# Side-chain changes in a minibinder against CowN

The target was the N(2)-fixation sustaining protein CowN from Campylobacterales.

Target sequence: MSSIFINKGVEMMESEKSGGMDRYVTFERIDCFKNAHEVVSNALRVLEANPEMKNPFWEKFCSKIPDSFYSYTPQEDLLYLVCANVFYLEELFDEAEDEEGQAIMSRCEFECC

Starting binder sequence: GGIDFSKVNVTDEQLDRLIALYEEQREKGGYYFQKILKEFNKESRKEVRDRLIEKNIDFNAFPKIPGKEEEIKKEIEKILQ

This is the structural model for those sequences.
């Protein structure tokens, strides 16, 4: 069980996504695909557990979930979806009183958005 | 300007102007607009959310541009005066 199995997204793309703070971030293993995947996974879990929160907005959101999520194939499209919907995702987790989702969303936004 | 957004009750007219600002800034300021909206009180955030959903407006989260957040914050402060 070597570290070679861990997400390749950290190794080569940190400088492309980090912006003005990339020299500090490149010494840490930030996996933005994993972060975004955790956010979307938790959002789906919240919506499944709380069907009354489903509405046309969340139906549209779910239709935008890229194949990279389902195949767990790291691509930037999943992170773009999450960062474009930070406001809505935070409100979803807050309304559901989902502390795990709140923490996951906050981490993803801070590290990756 | 130093408006404490958590203390502001957004009127319907101010809400219309905020949404118009978002549409103007969506290409390069959409993430920052979302970040600043989180400083509003819970009731005002829900009103903004409901309007954005009603208008089917999506944010563009990238690129990140130095200074854009402060620029957008000042524009929002002008609307809320």
């Amino acid at each position: 069980m070597s570290s070679i199995f861990i997400n390749k997204g950290v190794e080569m793309m940190e400088s492309e996504k980090s912006g003005g703070m990339d020299r500090y971030v490149t010494f840490e293993r930030i996996d933005c695909f994993k972060n975004a995947h955790e956010v979307v996974s938790n959002a789906l879990r919240v919506l499944e557990a709380n069907p009354e929160m489903k509405n046309p907005f969340w139906e549209k959101f779910c239709s935008k979930i890229p194949d990279s999520f389902y195949s767990y194939t790291p691509q930037e499209d999943l992170l773009y979806l999450v960062c474009a919907n930070v406001f809505y995702l935070e409100e979803l987790f807050d309304e559901a009183e989902d502390e795990e989702g709140q923490a996951i969303m906050s981490r993803c936004e801070f590290e990756c958005c | 300007g130093g408006i404490d957004f958590s203390k502001v009750n957004v009127t319907d007219e101010q809400l219309d102007r905020l949404i118009a600002l978002y549409e103007e800034q969506r290409e390069k300021g959409g993430y920052y607009f979302q970040k600043i909206l989180k400083e509003f009180n819970k009731e005002s955030r829900k009103e903004v959310r409901d309007r954005l959903i009603e208008k089917n407006i999506d944010f563009n989260a990238f690129p990140k541009i130095p200074g854009k957040e402060e620029e957008i914050k000042k524009e929002i402060e002008k609307i809320l005066q």

Nothing was measured in the lab: every structure and effect described here is a computer prediction.

## Tyr31→Leu

Binder Tyr31, in helix 2, hydrogen-bonded to target Glu109 and lay against Glu109 and Cys113. Computationally, the leucine mutant bound less well than its parent, the best design so far. Leucine only grazed target Cys83, probably lacking the reach and hydroxyl to engage Glu109.

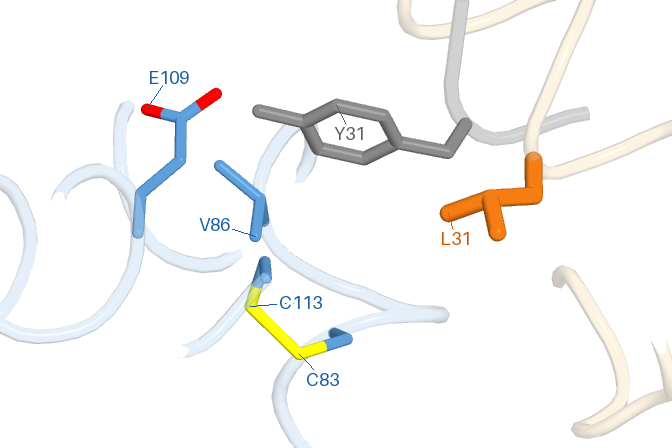
Tyr31→Leu near target Cys83, Glu109 and Cys113, with the old side chain gray, the new one orange and target residues blue. These views use one predicted model apiece and draw its polar contacts as dashes; only those that persist from model to model count as bonds in the text.

## Gln34→Asn

Gln34, also in the binder's helix 2, hydrogen-bonded to the target backbone at Cys83, Ala84, Val86 and Phe87, and rested on Phe87. The modelled interface with asparagine was poorer than the parent's. Only the Phe87 packing survived at this position, suggesting that an amide one carbon shorter could not reach the backbone.

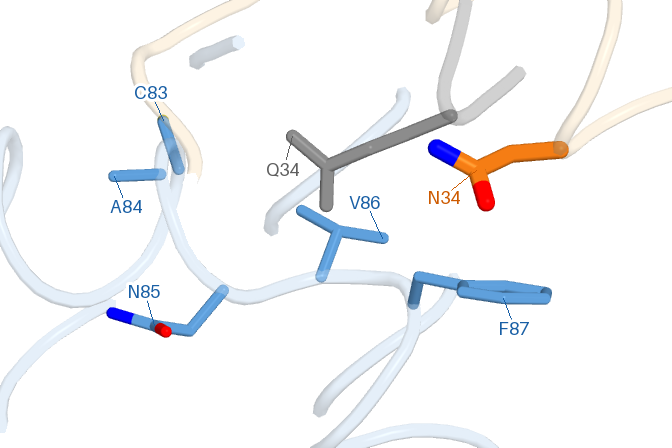
Gln34→Asn beside target residues Cys83 to Phe87.

## Lys38→Tyr

From helix 2, binder Lys38 formed salt bridges with target Glu90 and Glu109. The tyrosine mutant was dropped for weaker predicted binding. Its ring met target Phe87 and Glu90 and hydrogen-bonded to Glu90, but the binder shifted and its Gln34 lost some backbone bonds. A positive charge seemed to suit these glutamates better.

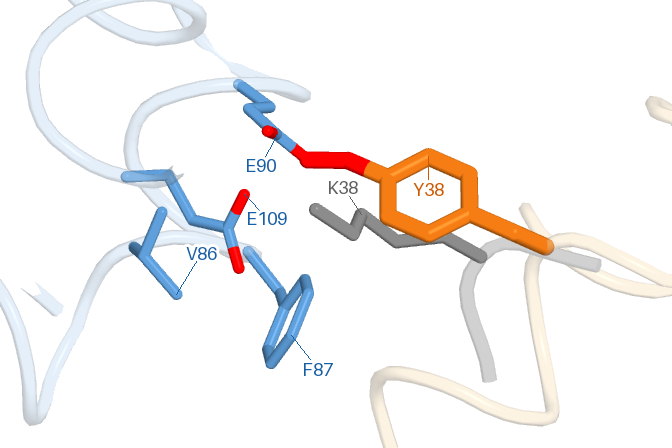
Lys38→Tyr among target Phe87, Glu90 and Glu109.

## Arg45→Phe

Binder Arg45, in helix 3, leaned on target Phe87 and paired with Glu91. The change compromised predicted affinity. The mutant could not be placed reliably on the target, perhaps because phenylalanine offered nonpolar surface but no charge for Glu91.

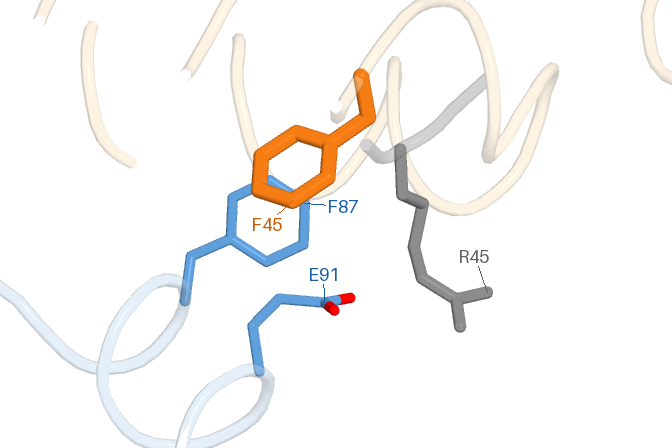
Arg45→Phe near target Phe87 and Glu91.

## Phe59→Leu

Phe59, in a binder loop, sat against target Ala84 and Tyr88. Carrying leucine, the design was predicted to be a weaker binder than the parent. Leucine kept Tyr88 and traded Ala84 for target Phe57 and Asn85, while binder Ala61 left target Cys83. The flat ring may have seated the loop better.

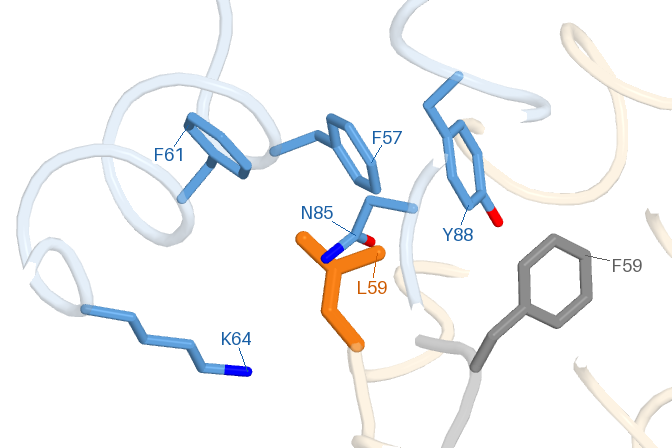
Phe59→Leu near target Phe57, Asn85 and Tyr88, with the old binder laid onto the new pose.

## Leu52→Lys

Binder Leu52, in helix 3, contacted the rings of target Phe87 and Tyr88. Introducing lysine sharply lowered predicted binding. No dependable binding mode emerged, plausibly because burying a charge against this aromatic patch was costly.

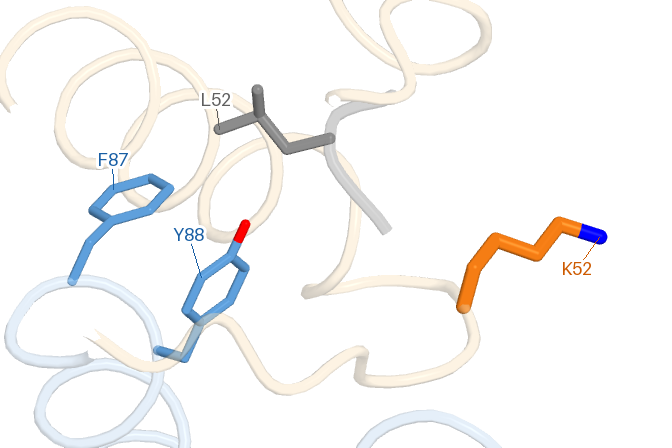
Leu52→Lys beside target Phe87 and Tyr88, with the mutant laid onto the parent's pose.

## Gln34→Met

This change replaced the binder amide that bonded to the target backbone around Phe87. In the model, the mutant compared unfavorably with the parent, and its placement was uncertain. Methionine has similar length but no hydrogen-bond donor; together with asparagine, it suggested that both reach and amide mattered.

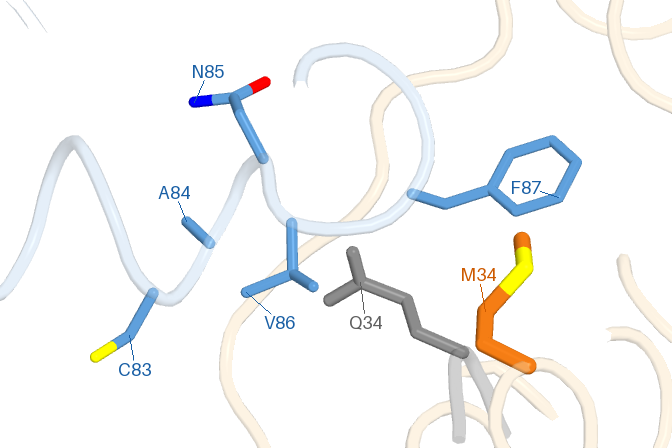
Gln34→Met alongside target residues Cys83 to Phe87.

## Ile53→Thr

Binder Ile53, in helix 3, touched target Phe57 and Tyr88. The predicted interface with threonine was about as good as the parent's, and the parent was retained. Threonine held Phe57 but lost Tyr88, and binder Tyr31 and Gln34 shed some contacts. Why these losses cost so little was unclear.

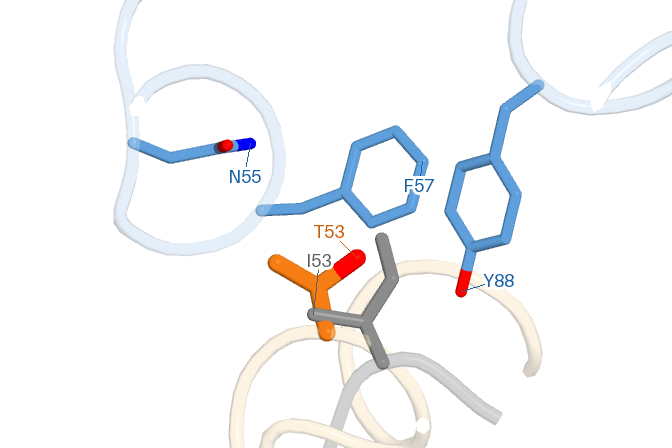
Ile53→Thr near target Phe57 and Tyr88.

## Phe59→Arg

Arginine replaced the binder ring lying on target Ala84 and Tyr88. This mutant was set aside, with binding predicted to be weaker. Arginine found no lasting partner, and neighboring binder Asp58 lost its salt bridge to target Lys60. A flexible, charged chain presumably fitted poorly between a nonpolar surface and target lysines.

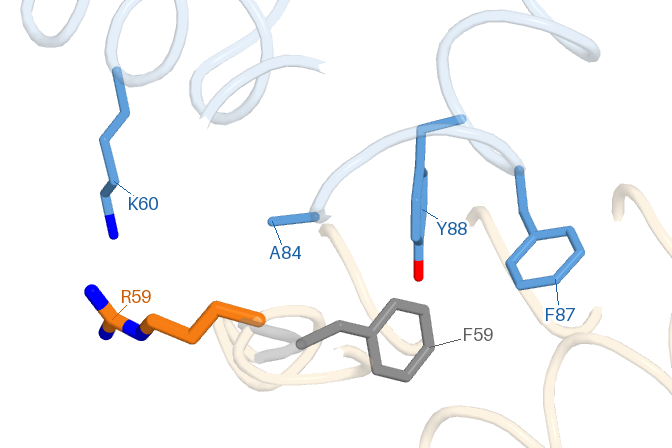
Phe59→Arg among target Lys60, Ala84, Phe87 and Tyr88.

## Leu37→Val

Binder Leu37 reached from helix 2 to target Phe87. The change reduced computed affinity. Valine still touched Phe87, but binder Tyr31, Gln34 and Phe59 each lost a contact. Shorter and less suited to helices, valine may have subtly disturbed the fit.

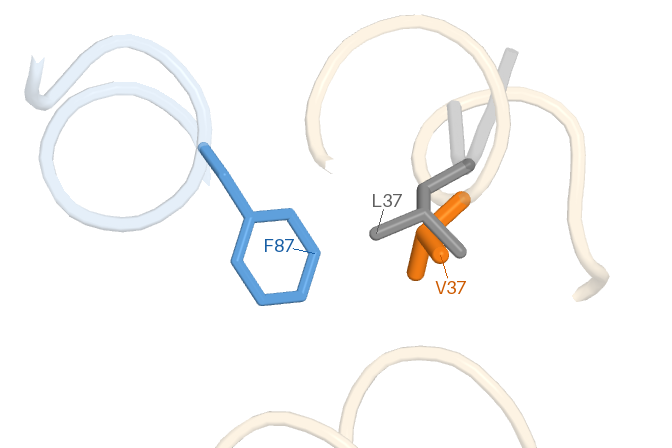
Leu37→Val beside target Phe87.

## Tyr31→His

Histidine put a smaller ring where the binder's tyrosine had spanned target Glu109 and Cys113. With it, the design was expected to bind more weakly than the parent. Histidine merely brushed Cys113 and made no bond to Glu109. Like leucine, it was probably too short.

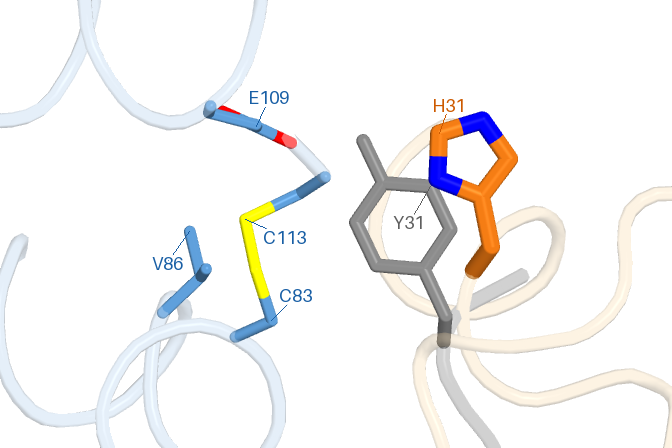
Tyr31→His near target Cys83, Glu109 and Cys113.

## Val48→Ile

Binder Val48, in helix 3, made only glancing contact with target Phe87. Introducing isoleucine raised predicted binding, and this mutant became the parent. Ile48 rested properly against Phe87, its extra carbon likely closing a gap while keeping valine's branched shape. The gain came even though binder Phe59 drew away from target Ala84 and Tyr88.

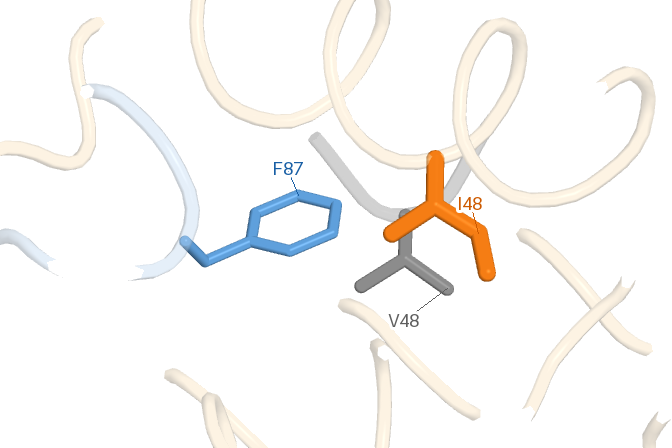
Val48→Ile beside target Phe87.

## Arg49→Asp

In the Ile48 parent, binder Arg49 in helix 3 lay along target Phe87 and Glu91 and formed a salt bridge with Glu95. Computationally, the aspartate mutant bound far less well. Aspartate hydrogen-bonded to target Tyr88, but the binder moved and its Leu37 came off Phe87. Reversing the charge near two glutamates probably turned attraction into repulsion.

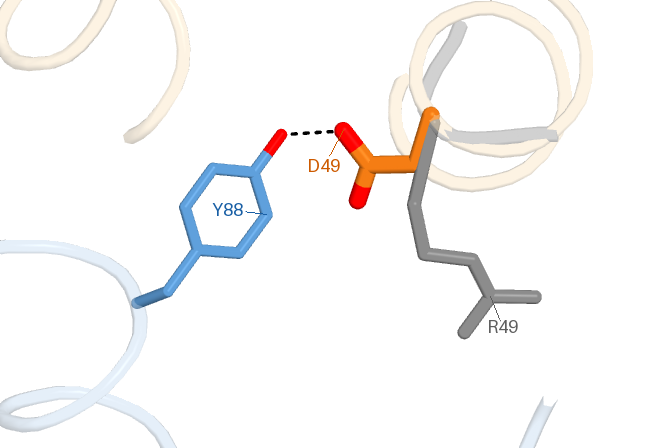
Arg49→Asp beside target Tyr88, with the old binder laid onto the new pose.

## Phe59→Tyr

In this parent, binder Phe59 only skimmed target Lys64. The modelled interface with tyrosine was worse than the parent's. Yet tyrosine contacted target Phe57, Ala84, Asn85 and Tyr88, and hydrogen-bonded to Asn85 and the Ala84 backbone. Binder Ile48 lost Phe87, so accommodating the hydroxyl may have cost better packing elsewhere.

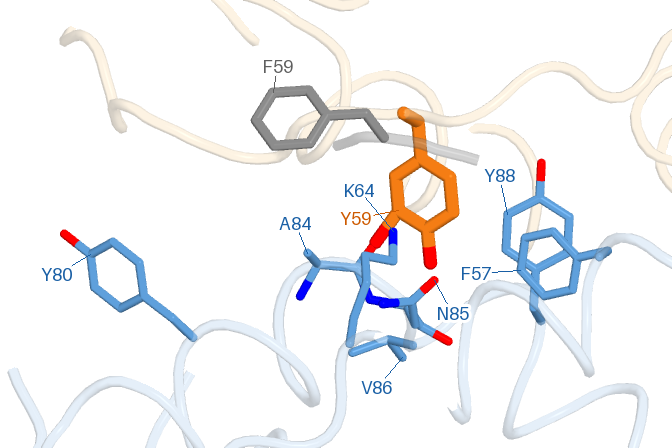
Phe59→Tyr among target Phe57, Ala84, Asn85 and Tyr88.

## Leu52→Asp

Aspartate replaced the binder leucine that faced target Phe87 and Tyr88. The mutant was rejected, with much weaker predicted binding. As with lysine, no trustworthy pose was found, suggesting that this patch tolerated neither sign of charge.

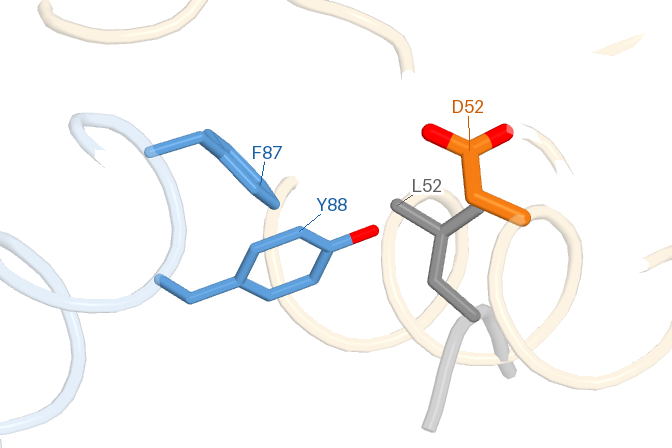
Leu52→Asp near target Phe87 and Tyr88.

## Leu52→Phe

Here the same binder leucine, against target Phe87 and Tyr88, gave way to an aromatic ring. The change greatly boosted predicted affinity and was carried forward alongside Ile48. Phe52 contacted only Tyr88, but binder Phe59 now settled on both target rings, and binder Gln34 regained its bond to the Cys83 backbone. The larger nonpolar side chain likely helped an aromatic cluster form across the interface.

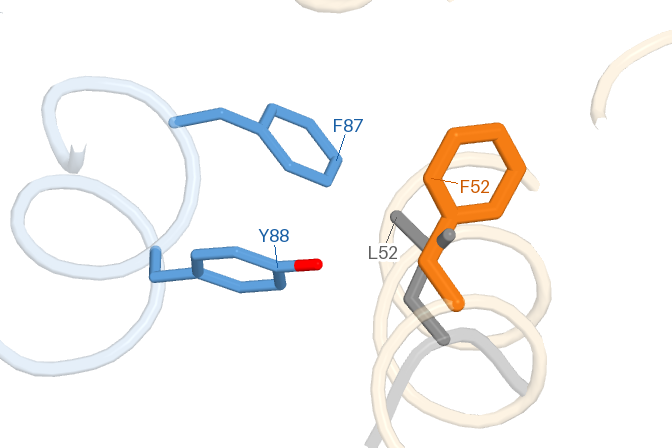
Leu52→Phe beside target Phe87 and Tyr88.

## Ala61→Ser

In the Ile48/Phe52 parent, binder loop residue Ala61 nestled against target Tyr80, Cys83 and Ala84. Carrying serine, the design was predicted to be a much weaker binder. Serine kept Cys83 and Ala84 but lost Tyr80. That modest loss hardly explained so large a drop, though burying an unpaired hydroxyl may have contributed.

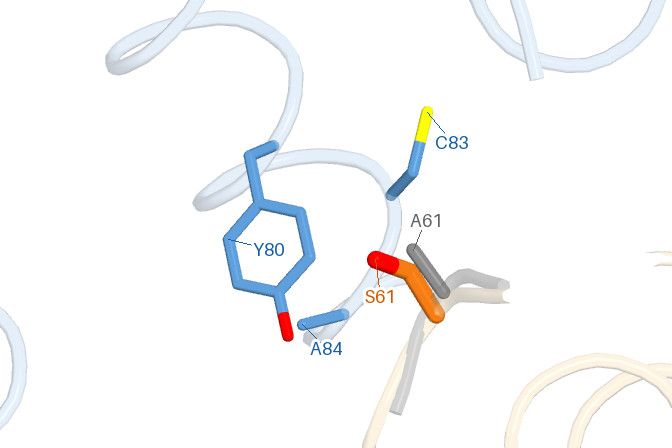
Ala61→Ser against target Tyr80, Cys83 and Ala84.

## Asn60→Asp

Asn60, in the same binder loop, lightly brushed target Tyr80 and Ala84. Introducing aspartate left predicted binding essentially intact, and the change was not adopted. Aspartate only grazed Ala84, so its charge probably stayed in solvent.

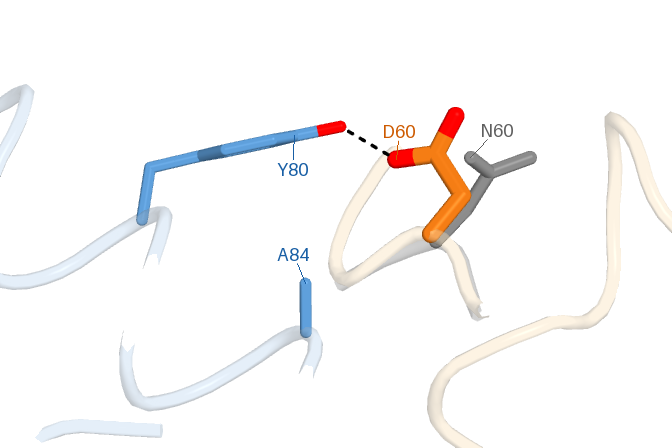
Asn60→Asp near target Tyr80 and Ala84.

## Leu37→Lys

Lysine replaced the binder leucine resting on target Phe87. In the model, the mutant compared very unfavorably with the parent. Lysine kept Phe87 and added salt bridges to target Glu90 and Glu91, but binder Arg45 left Phe87 and binder Tyr31 stopped packing on Glu109. Taken with valine, this suggested that leucine's nonpolar shape was worth more than extra ion pairs.

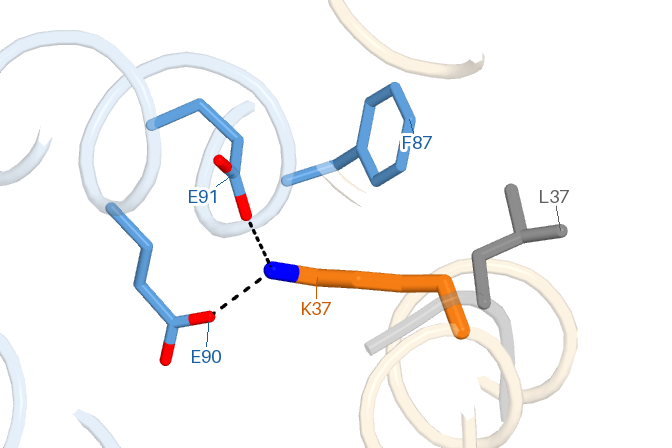
Leu37→Lys among target Phe87, Glu90 and Glu91.

## What the predictions favor for CowN

The best design carried Val48→Ile/Leu52→Phe. It had a confidently modelled interface and was predicted to bind far better than the starting binder.

Final binder sequence: GGIDFSKVNVTDEQLDRLIALYEEQREKGGYYFQKILKEFNKESRKEIRDRFIEKNIDFNAFPKIPGKEEEIKKEIEKILQ

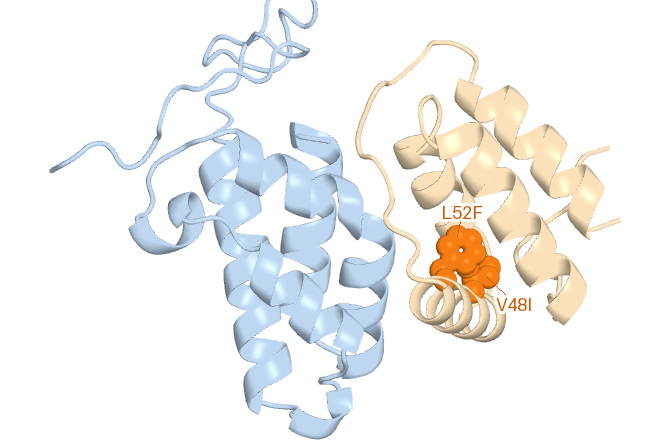
The final complex, with the target pale blue, the binder pale orange and the side chains changed by Val48→Ile/Leu52→Phe as orange spheres.

The predictions favored surrounding target Phe87 and Tyr88 with well-fitting nonpolar binder residues: leucine at 37, isoleucine at 48 and phenylalanine at 52 and 59. Binder Ala61 suited the snug spot by target Tyr80, Cys83 and Ala84.

Polar contacts appeared to need the right reach and charge. Binder Gln34 bonded to the target backbone, binder Tyr31 reached target Glu109, and binder Lys38, Arg45 and Arg49 met the acidic side chains of target Glu90, Glu91, Asp94, Glu95 and Glu109. Binder positions 53 and 60 each tolerated the one change tried.

The predictions argued against charges at binder positions 37, 52 and 59, an added hydroxyl at 59 or 61, shorter side chains at 31, 34 or 37, and removing the positive charge at 38, 45 or 49. Extra hydrogen bonds or salt bridges did not pay when packing on target Phe87 was lost elsewhere.